# Mutating a minibinder against a bacterial DUF669 domain-containing protein

Target, a bacterial DUF669 domain-containing protein: MRFTPKTEEELQLMTLLEPGIYQFQVSTATNEMSKSGNEMIKLTLNIWDKDGRLHFIYDYLLEAMGYKLRHFCETTGLIDKYDHGEINVTDCINRQGYVELAIQEGKLKDNGERYPSRNSVKDYIKKSKVESANDLNDDIPF

Starting binder: GREELLRRLERLLEELENAINYMYYDVDEVGSEEEAQKIKEEFGVEIDSLIKQILEVRRELRAQ

All structures and effects on binding described here are computed predictions, not measurements.

## 1. Ile20→Gly + Glu41→Arg + Ile51→Val

This mutant is far less likely to bind than the starting design, by the model, and cannot be placed reliably. Binder Ile20 originally rests on target Tyr60 and Leu62, and Ile51 on target Asn38, Leu62 and Ala64, while Glu41 only grazes target Lys35. Shrinking both isoleucines plausibly strips away hydrophobic packing, though the three effects cannot be separated.

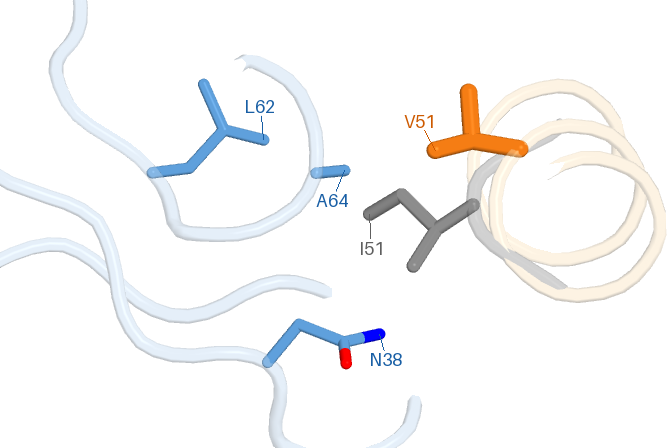
Ile51→Val overlaid on the earlier pose, with the old side chain gray, the new one orange, and target Asn38, Leu62 and Ala64 blue. The close-ups each come from a single predicted structure, whose polar contacts are dashed; the text goes by what most predictions agree on, which may be fewer bonds.

## 2. Glu17→Asp + Tyr25→Arg

The pair is predicted to be neutral, so the starting design remains the running best. Binder Asp17 keeps contact with target Met65 and adds a hydrogen bond to target Tyr60. Arg25 loses the tyrosine's hydrogen bond to the target Tyr58 backbone and brings positive charge near target Arg118, whose salt bridge with binder Asp26 disappears. Gains and losses may cancel.

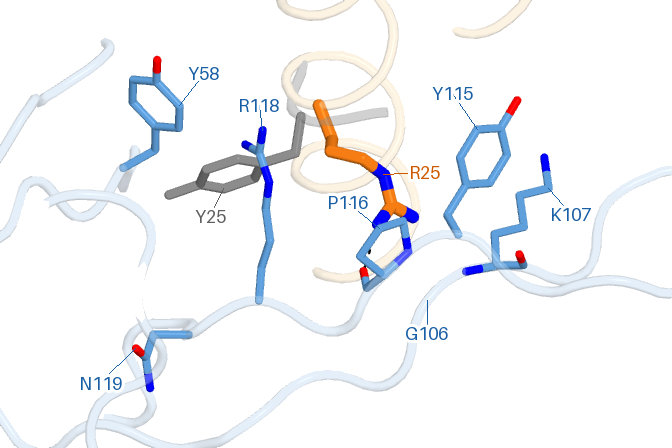
Tyr25→Arg beside target Tyr58, Tyr115 and Arg118.

## 3. Asn21→His + Ile51→His

The model rates these mutations strongly deleterious and finds no dependable placement. Binder Asn21 had hydrogen-bonded to target Gln104. A polar ring at binder position 51 may fit poorly against target Leu62 and Ala64, but neither histidine is tested alone.

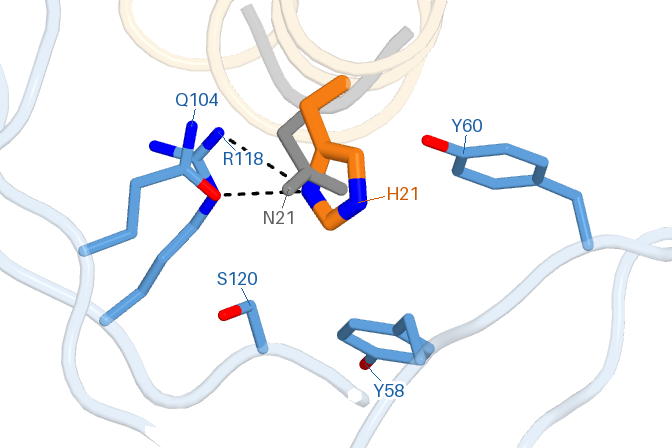
Asn21→His near target Tyr60, Gln104 and Arg118.

## 4. Ile20→Tyr + Asp48→Tyr

Binding becomes far less likely by the model, and the pose is uncertain. Binder Asp48, on helix 2, normally hydrogen-bonds to target Ser34, Ser36 and Asn38 and to the loop's backbone. Tyrosine probably cannot reproduce this compact carboxylate network, and another ring at position 20 may crowd target Leu62.

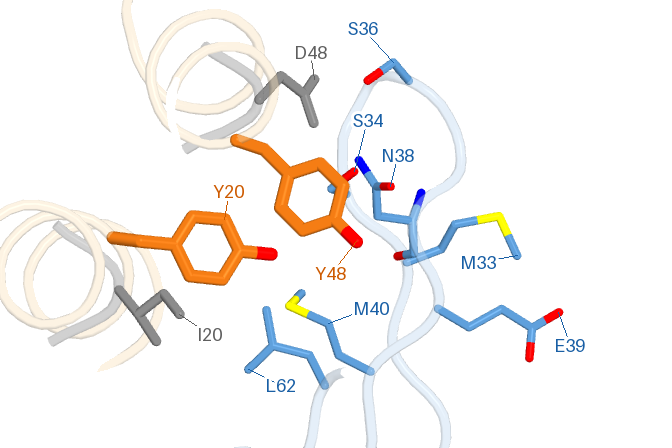
Asp48→Tyr + Ile20→Tyr overlaid on the earlier pose, with target Ser34, Ser36, Asn38 and Leu62.

## 5. Tyr25→Trp + Leu55→Phe

This combination is predicted to be beneficial and becomes the running best. Binder Trp25 leaves target Tyr58 and lies against target Gln104, Arg118 and Ser120. Phe55 reaches target Glu63 and Ala64, where leucine made no lasting contact. Binder Tyr22 and Asp28 also gain hydrogen bonds. The larger aromatics plausibly cover more surface, although either could account for the gain.

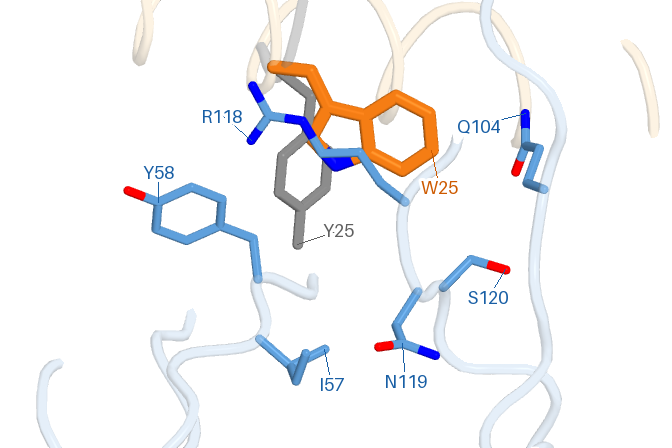
Tyr25→Trp among target Tyr58, Gln104, Arg118 and Ser120.

## 6. Asn21→His + Tyr24→Phe

By the model, this mutant is more likely to bind, and both mutations are carried forward. Binder His21 trades a hydrogen bond to target Gln104 for bonds and packing with target Tyr60 and Arg118. Phe24 stays against target Glu32 and Lys42 and exchanges target Met40 for Tyr60. Binder Glu17 gains a salt bridge to target Arg118, and Trp25 now lies on target Tyr115 and Pro116. The acceptance of His21 casts suspicion on His51 in mutant 3, though the backgrounds differ.

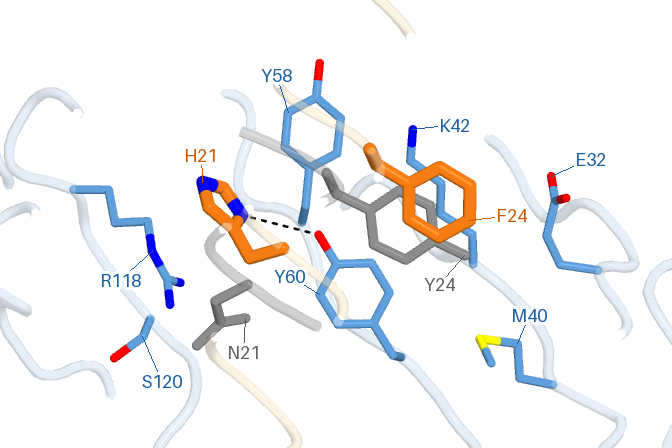
Tyr24→Phe + Asn21→His with target Glu32, Lys42, Tyr60 and Arg118.

## 7. Glu14→Tyr + Glu17→Gln + Gln37→Trp

The prediction is strongly deleterious, and no trustworthy complex emerges. Binder Glu14 had hydrogen-bonded to target Gln104, and neutral Gln17 cannot keep the salt bridge to target Arg118. Losing these links may matter more than replacing Gln37, which only brushed target Lys35.

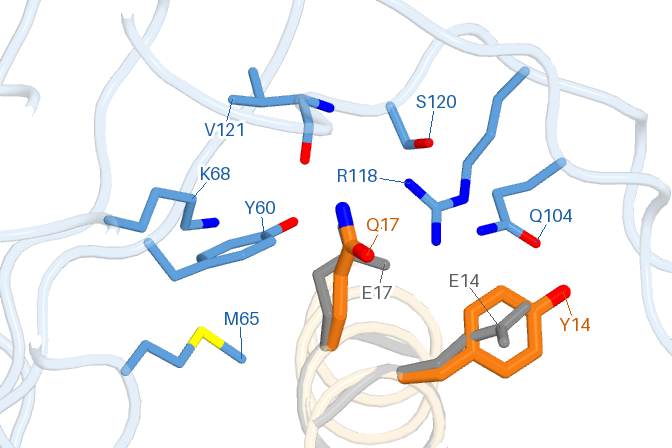
Glu17→Gln + Glu14→Tyr overlaid on the earlier pose, with target Met65, Gln104 and Arg118.

## 8. Asn18→Glu + Ile20→Leu

This pair leaves the design far less likely to bind, by the model. Binder Glu18 touches target Gln104 and Lys107 but lacks asparagine's hydrogen bond to target Arg118. Leu20 retains target Tyr60 while losing target Met40 and Leu62. The binder shifts, and its Glu14, Glu17 and His21 lose polar links, suggesting a disturbance along helix 1.

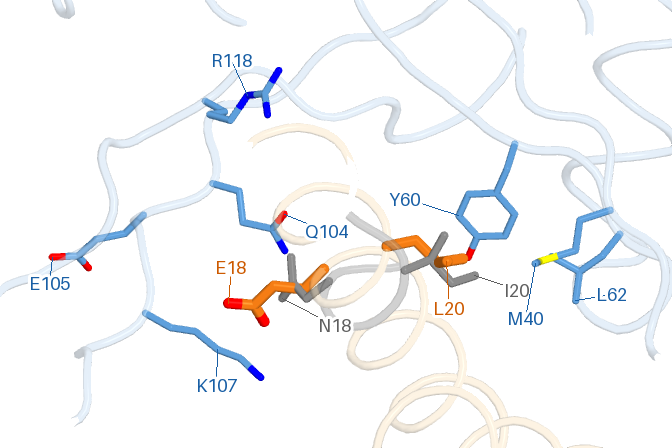
Ile20→Leu + Asn18→Glu with target Met40, Tyr60, Gln104 and Lys107.

## 9. Ile20→Leu + Trp25→Tyr

Together these are predicted to be highly deleterious. They alter the packing of binder Ile20 with target Met40, Tyr60 and Leu62, and of Trp25 with target Tyr115 and Pro116. Without a reliable structure, the cause remains open.

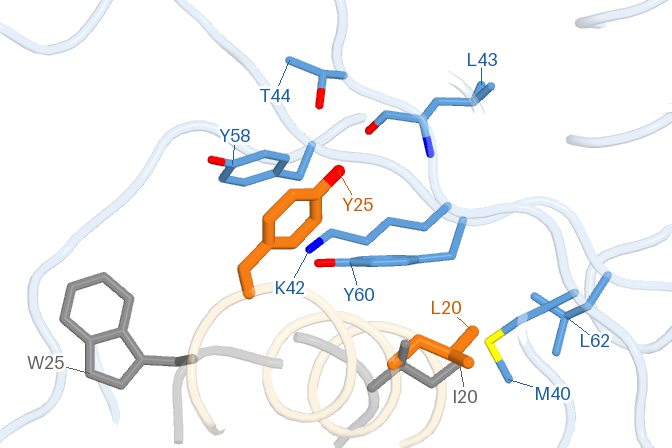
Trp25→Tyr + Ile20→Leu overlaid on the earlier pose, with target Met40, Tyr58, Tyr60 and Leu62.

## 10. Trp25→Tyr + Glu34→Ala

The model finds this mutant much less likely to bind. Binder Tyr25 abandons target Tyr115 and Pro116 for target Tyr58, and binder Glu14, Glu17 and His21 lose polar links. Position 34 has no stable contact before or after, so the loss of the broad indole ring is the likelier cause.

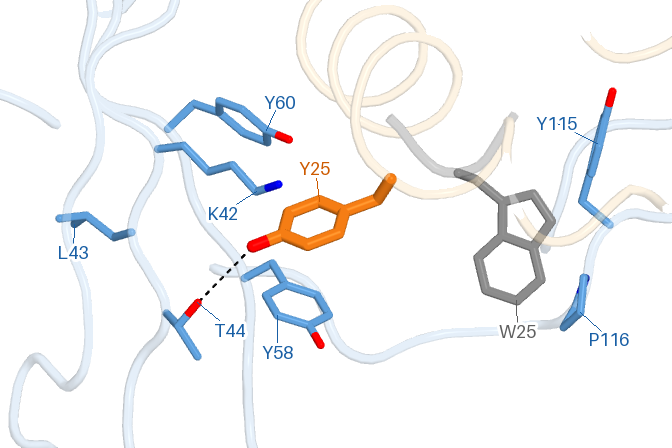
Trp25→Tyr with target Tyr58, Tyr115 and Pro116.

## 11. Asn18→Glu + Ile20→Leu + Arg58→Gln

Predicted to be beneficial, this mutant becomes the running best. Binder Glu18 only skims target Gln104 and Arg118, Leu20 meets target Met40 and Tyr60, and Ile51 picks up target Leu62. Only Arg58→Gln distinguishes it from mutant 8, so that mutation accounts for the reversal in this background. Its own contacts do not explain why: glutamine hydrogen-bonds to the target Ala64 backbone, as arginine did.

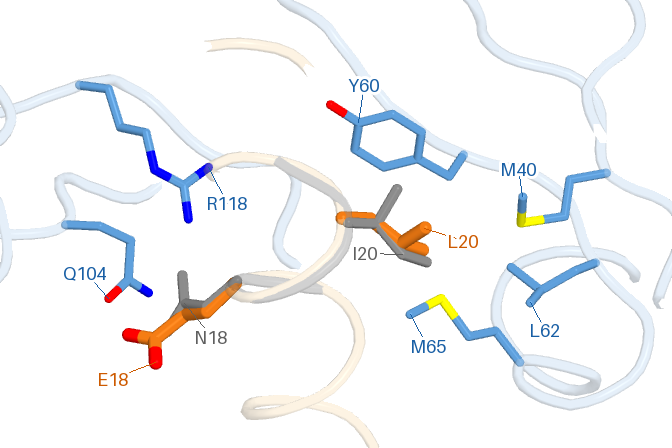
Ile20→Leu + Asn18→Glu with target Met40, Tyr60, Gln104 and Arg118.

## 12. Glu18→Gln + Gln58→Tyr

The predicted effect is severely deleterious, leaving the binder's placement unresolved. Binder Glu18 made little contact, so a plausible reading is that bulky Tyr58 cannot preserve the hydrogen bond to the target Ala64 backbone. Losing negative charge near target Arg118 could also contribute.

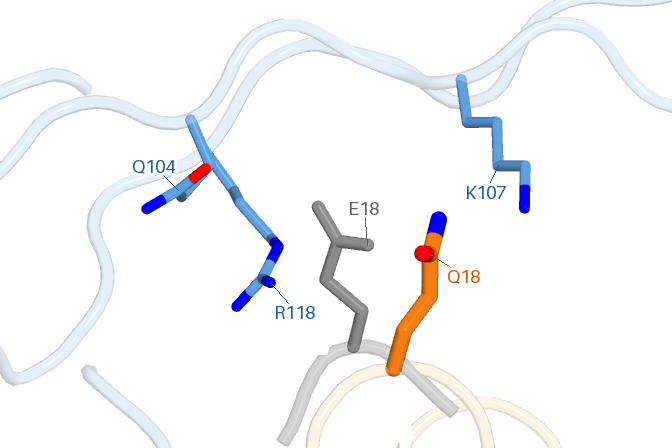
Glu18→Gln overlaid on the earlier pose, with target Gln104, Lys107 and Arg118.

## 13. Leu20→Arg + Tyr22→Asn

By the model, binding is far less likely, and the binder adopts a different pose. Its Arg20 leaves target Met40, hydrogen-bonds to target Tyr60 and pairs with target Glu32, but also approaches the positive target Lys42. Asn22 keeps target Tyr115 while losing the tyrosine's packing and backbone hydrogen bond with target Lys107. The new polar contacts apparently cannot compensate.

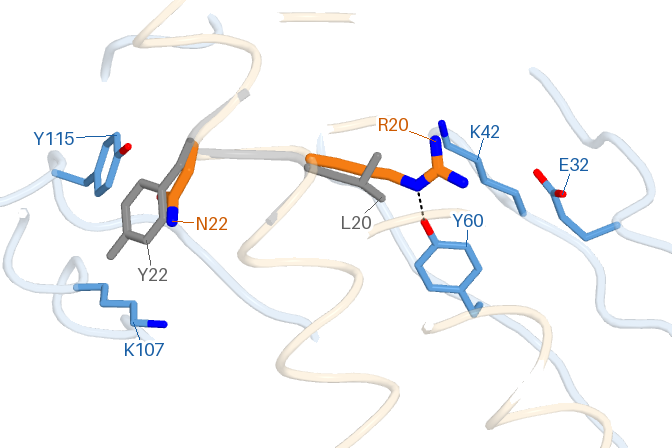
Leu20→Arg + Tyr22→Asn, with the old binder overlaid on the new pose, near target Glu32, Lys42, Tyr60 and Lys107.

## 14. Leu20→Ile + Trp25→Tyr

Restoring these starting residues is predicted to be deleterious. Binder Ile20 regains target Leu62, but Tyr25 finds no lasting partner, and binder Asp26 loses its hydrogen bond and packing with target Tyr115. The weaker modelled hold on that loop seems to outweigh the added contact.

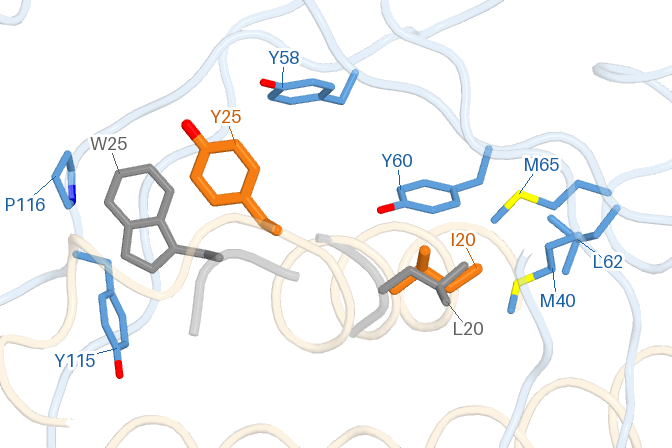
Leu20→Ile + Trp25→Tyr with target Tyr60, Leu62, Tyr115 and Pro116.

## 15. Glu18→Asn + Trp25→Tyr

This mutant is less likely to bind than the running best, by the model. Binder Asn18 recovers its hydrogen bond to target Arg118, but Tyr25 turns to target Tyr58, and Asp26 again releases target Tyr115. The recurrence suggests that tryptophan helps its neighbour engage the loop.

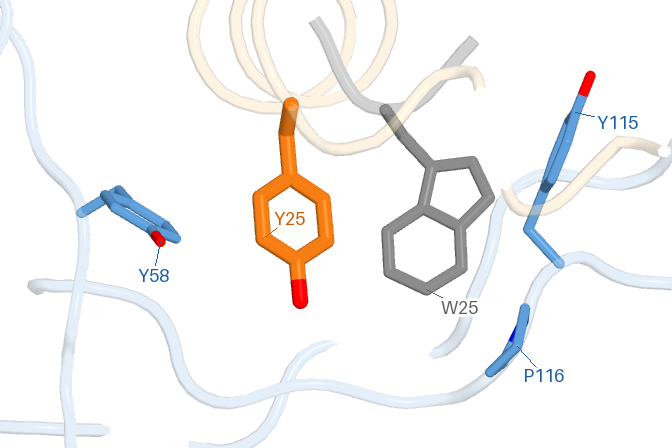
Trp25→Tyr near target Tyr58, Tyr115 and Pro116.

## 16. Glu29→Asp + Phe43→Tyr + Phe55→Tyr

The model predicts a strongly deleterious effect. The binder's shorter Asp29 loses the salt bridge to target Lys109. Tyr55 keeps target Ala64 but loses target Glu63, and nearby binder Gln58 gives up its hydrogen bond. A new bond from Tyr43 to target Lys107 appears insufficient, so even conservative substitutions can be costly together.

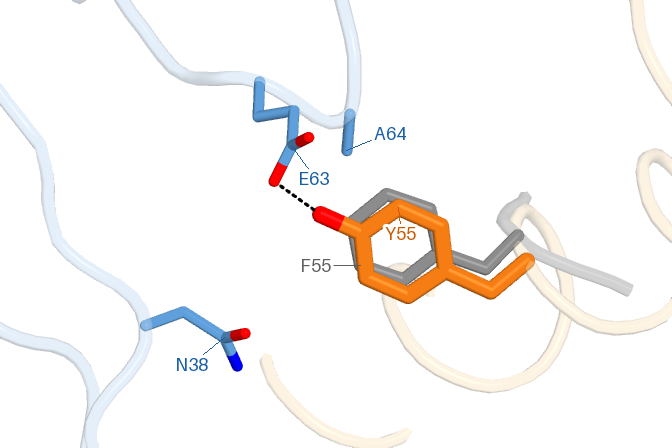
Phe55→Tyr beside target Asn38, Glu63 and Ala64.

## 17. Leu13→Tyr + Leu20→Lys

With these mutations the design is much less likely to bind, by the model. Binder Tyr13 keeps target Met65 and adds target Tyr67. Lys20 leaves target Met40 to pair with target Asp59, close to the like-charged target Lys68. The binder shifts, breaking its Glu17 salt bridge to target Arg118. As in mutant 13, a charge at position 20 may draw the helix toward new partners.

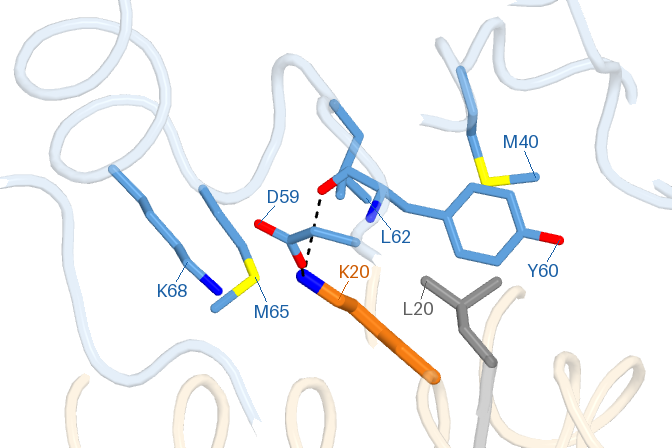
Leu20→Lys among target Met40, Asp59, Tyr60 and Lys68.

## 18. Leu20→Ile + Trp25→Tyr + Glu34→Ala

This set is predicted to be deleterious. Binder Ile20 adds target Leu62, but Tyr25 only grazes target Tyr115 and Pro116, and binder Asp26 loses its hydrogen bond. Ala34 makes no stable contact, and the resemblance to mutant 14 suggests it matters little.

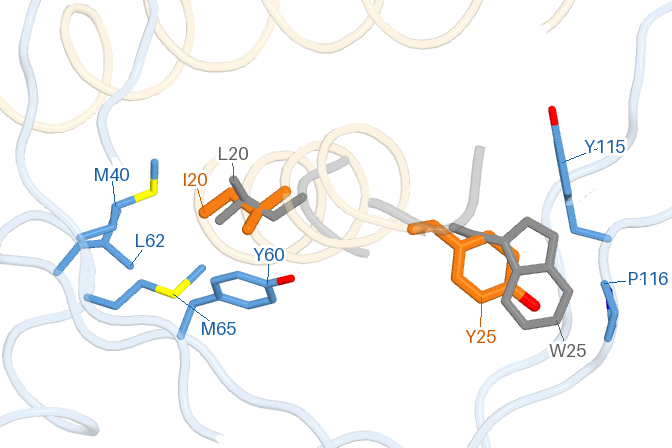
Leu20→Ile + Trp25→Tyr near target Met40, Leu62, Tyr115 and Pro116.

## 19. Leu16→Trp + Glu29→Tyr

The model judges binding far less likely and settles on no reliable arrangement. Tryptophan may be too large where binder Leu16 meets target Met65, and Tyr29 cannot form glutamate's salt bridge to target Lys109. Either could be responsible.

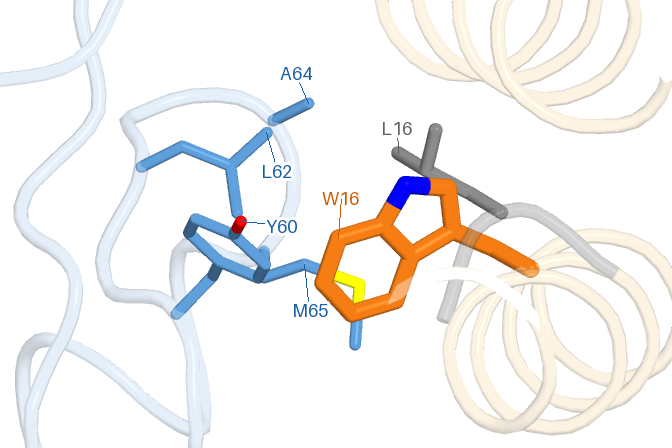
Leu16→Trp with target Tyr60, Leu62, Ala64 and Met65.

## What the predictions favor

The best design is mutant 11, which by the model is far more likely to bind than the start and has a confidently predicted interface. It carries Asn18→Glu + Ile20→Leu + Asn21→His + Tyr24→Phe + Tyr25→Trp + Leu55→Phe + Arg58→Gln.

Final binder: GREELLRRLERLLEELEEALHYMFWDVDEVGSEEEAQKIKEEFGVEIDSLIKQIFEVQRELRAQ

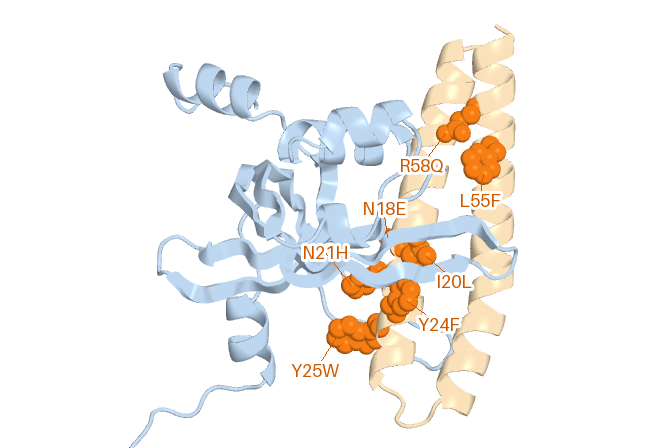
The final complex, with the target pale blue, the binder pale orange and side chains that differ from the start as orange spheres.

On binder helix 1, the predictions favor aliphatic side chains at positions 13, 16 and 20, against target Met65, Met40 and Tyr60. Aromatics extend this patch: Phe24 by target Tyr60, Tyr22 by target Lys107, and Trp25 over target Tyr115 and Pro116. Polar groups complement it, with binder Glu17 and His21 engaging target Arg118, Asp26 bonding to target Tyr115, and Glu29 reaching target Lys109.

On binder helix 2, they favor a small carboxylate at 48 for target Ser34 and Ser36, hydrophobic residues at 51, 54 and 55 around target Ala64, and glutamine at 58 for that residue's backbone.

The predictions disfavor mutants with glycine, tyrosine or a positive charge at binder position 20, tyrosine in place of Trp25, bulky rings at 16, 48 or 58, or replacements for Glu29 or Ile51. Each was tested alongside other mutations, so these cautions are inferences, best supported where the pattern recurs, as at positions 20 and 25.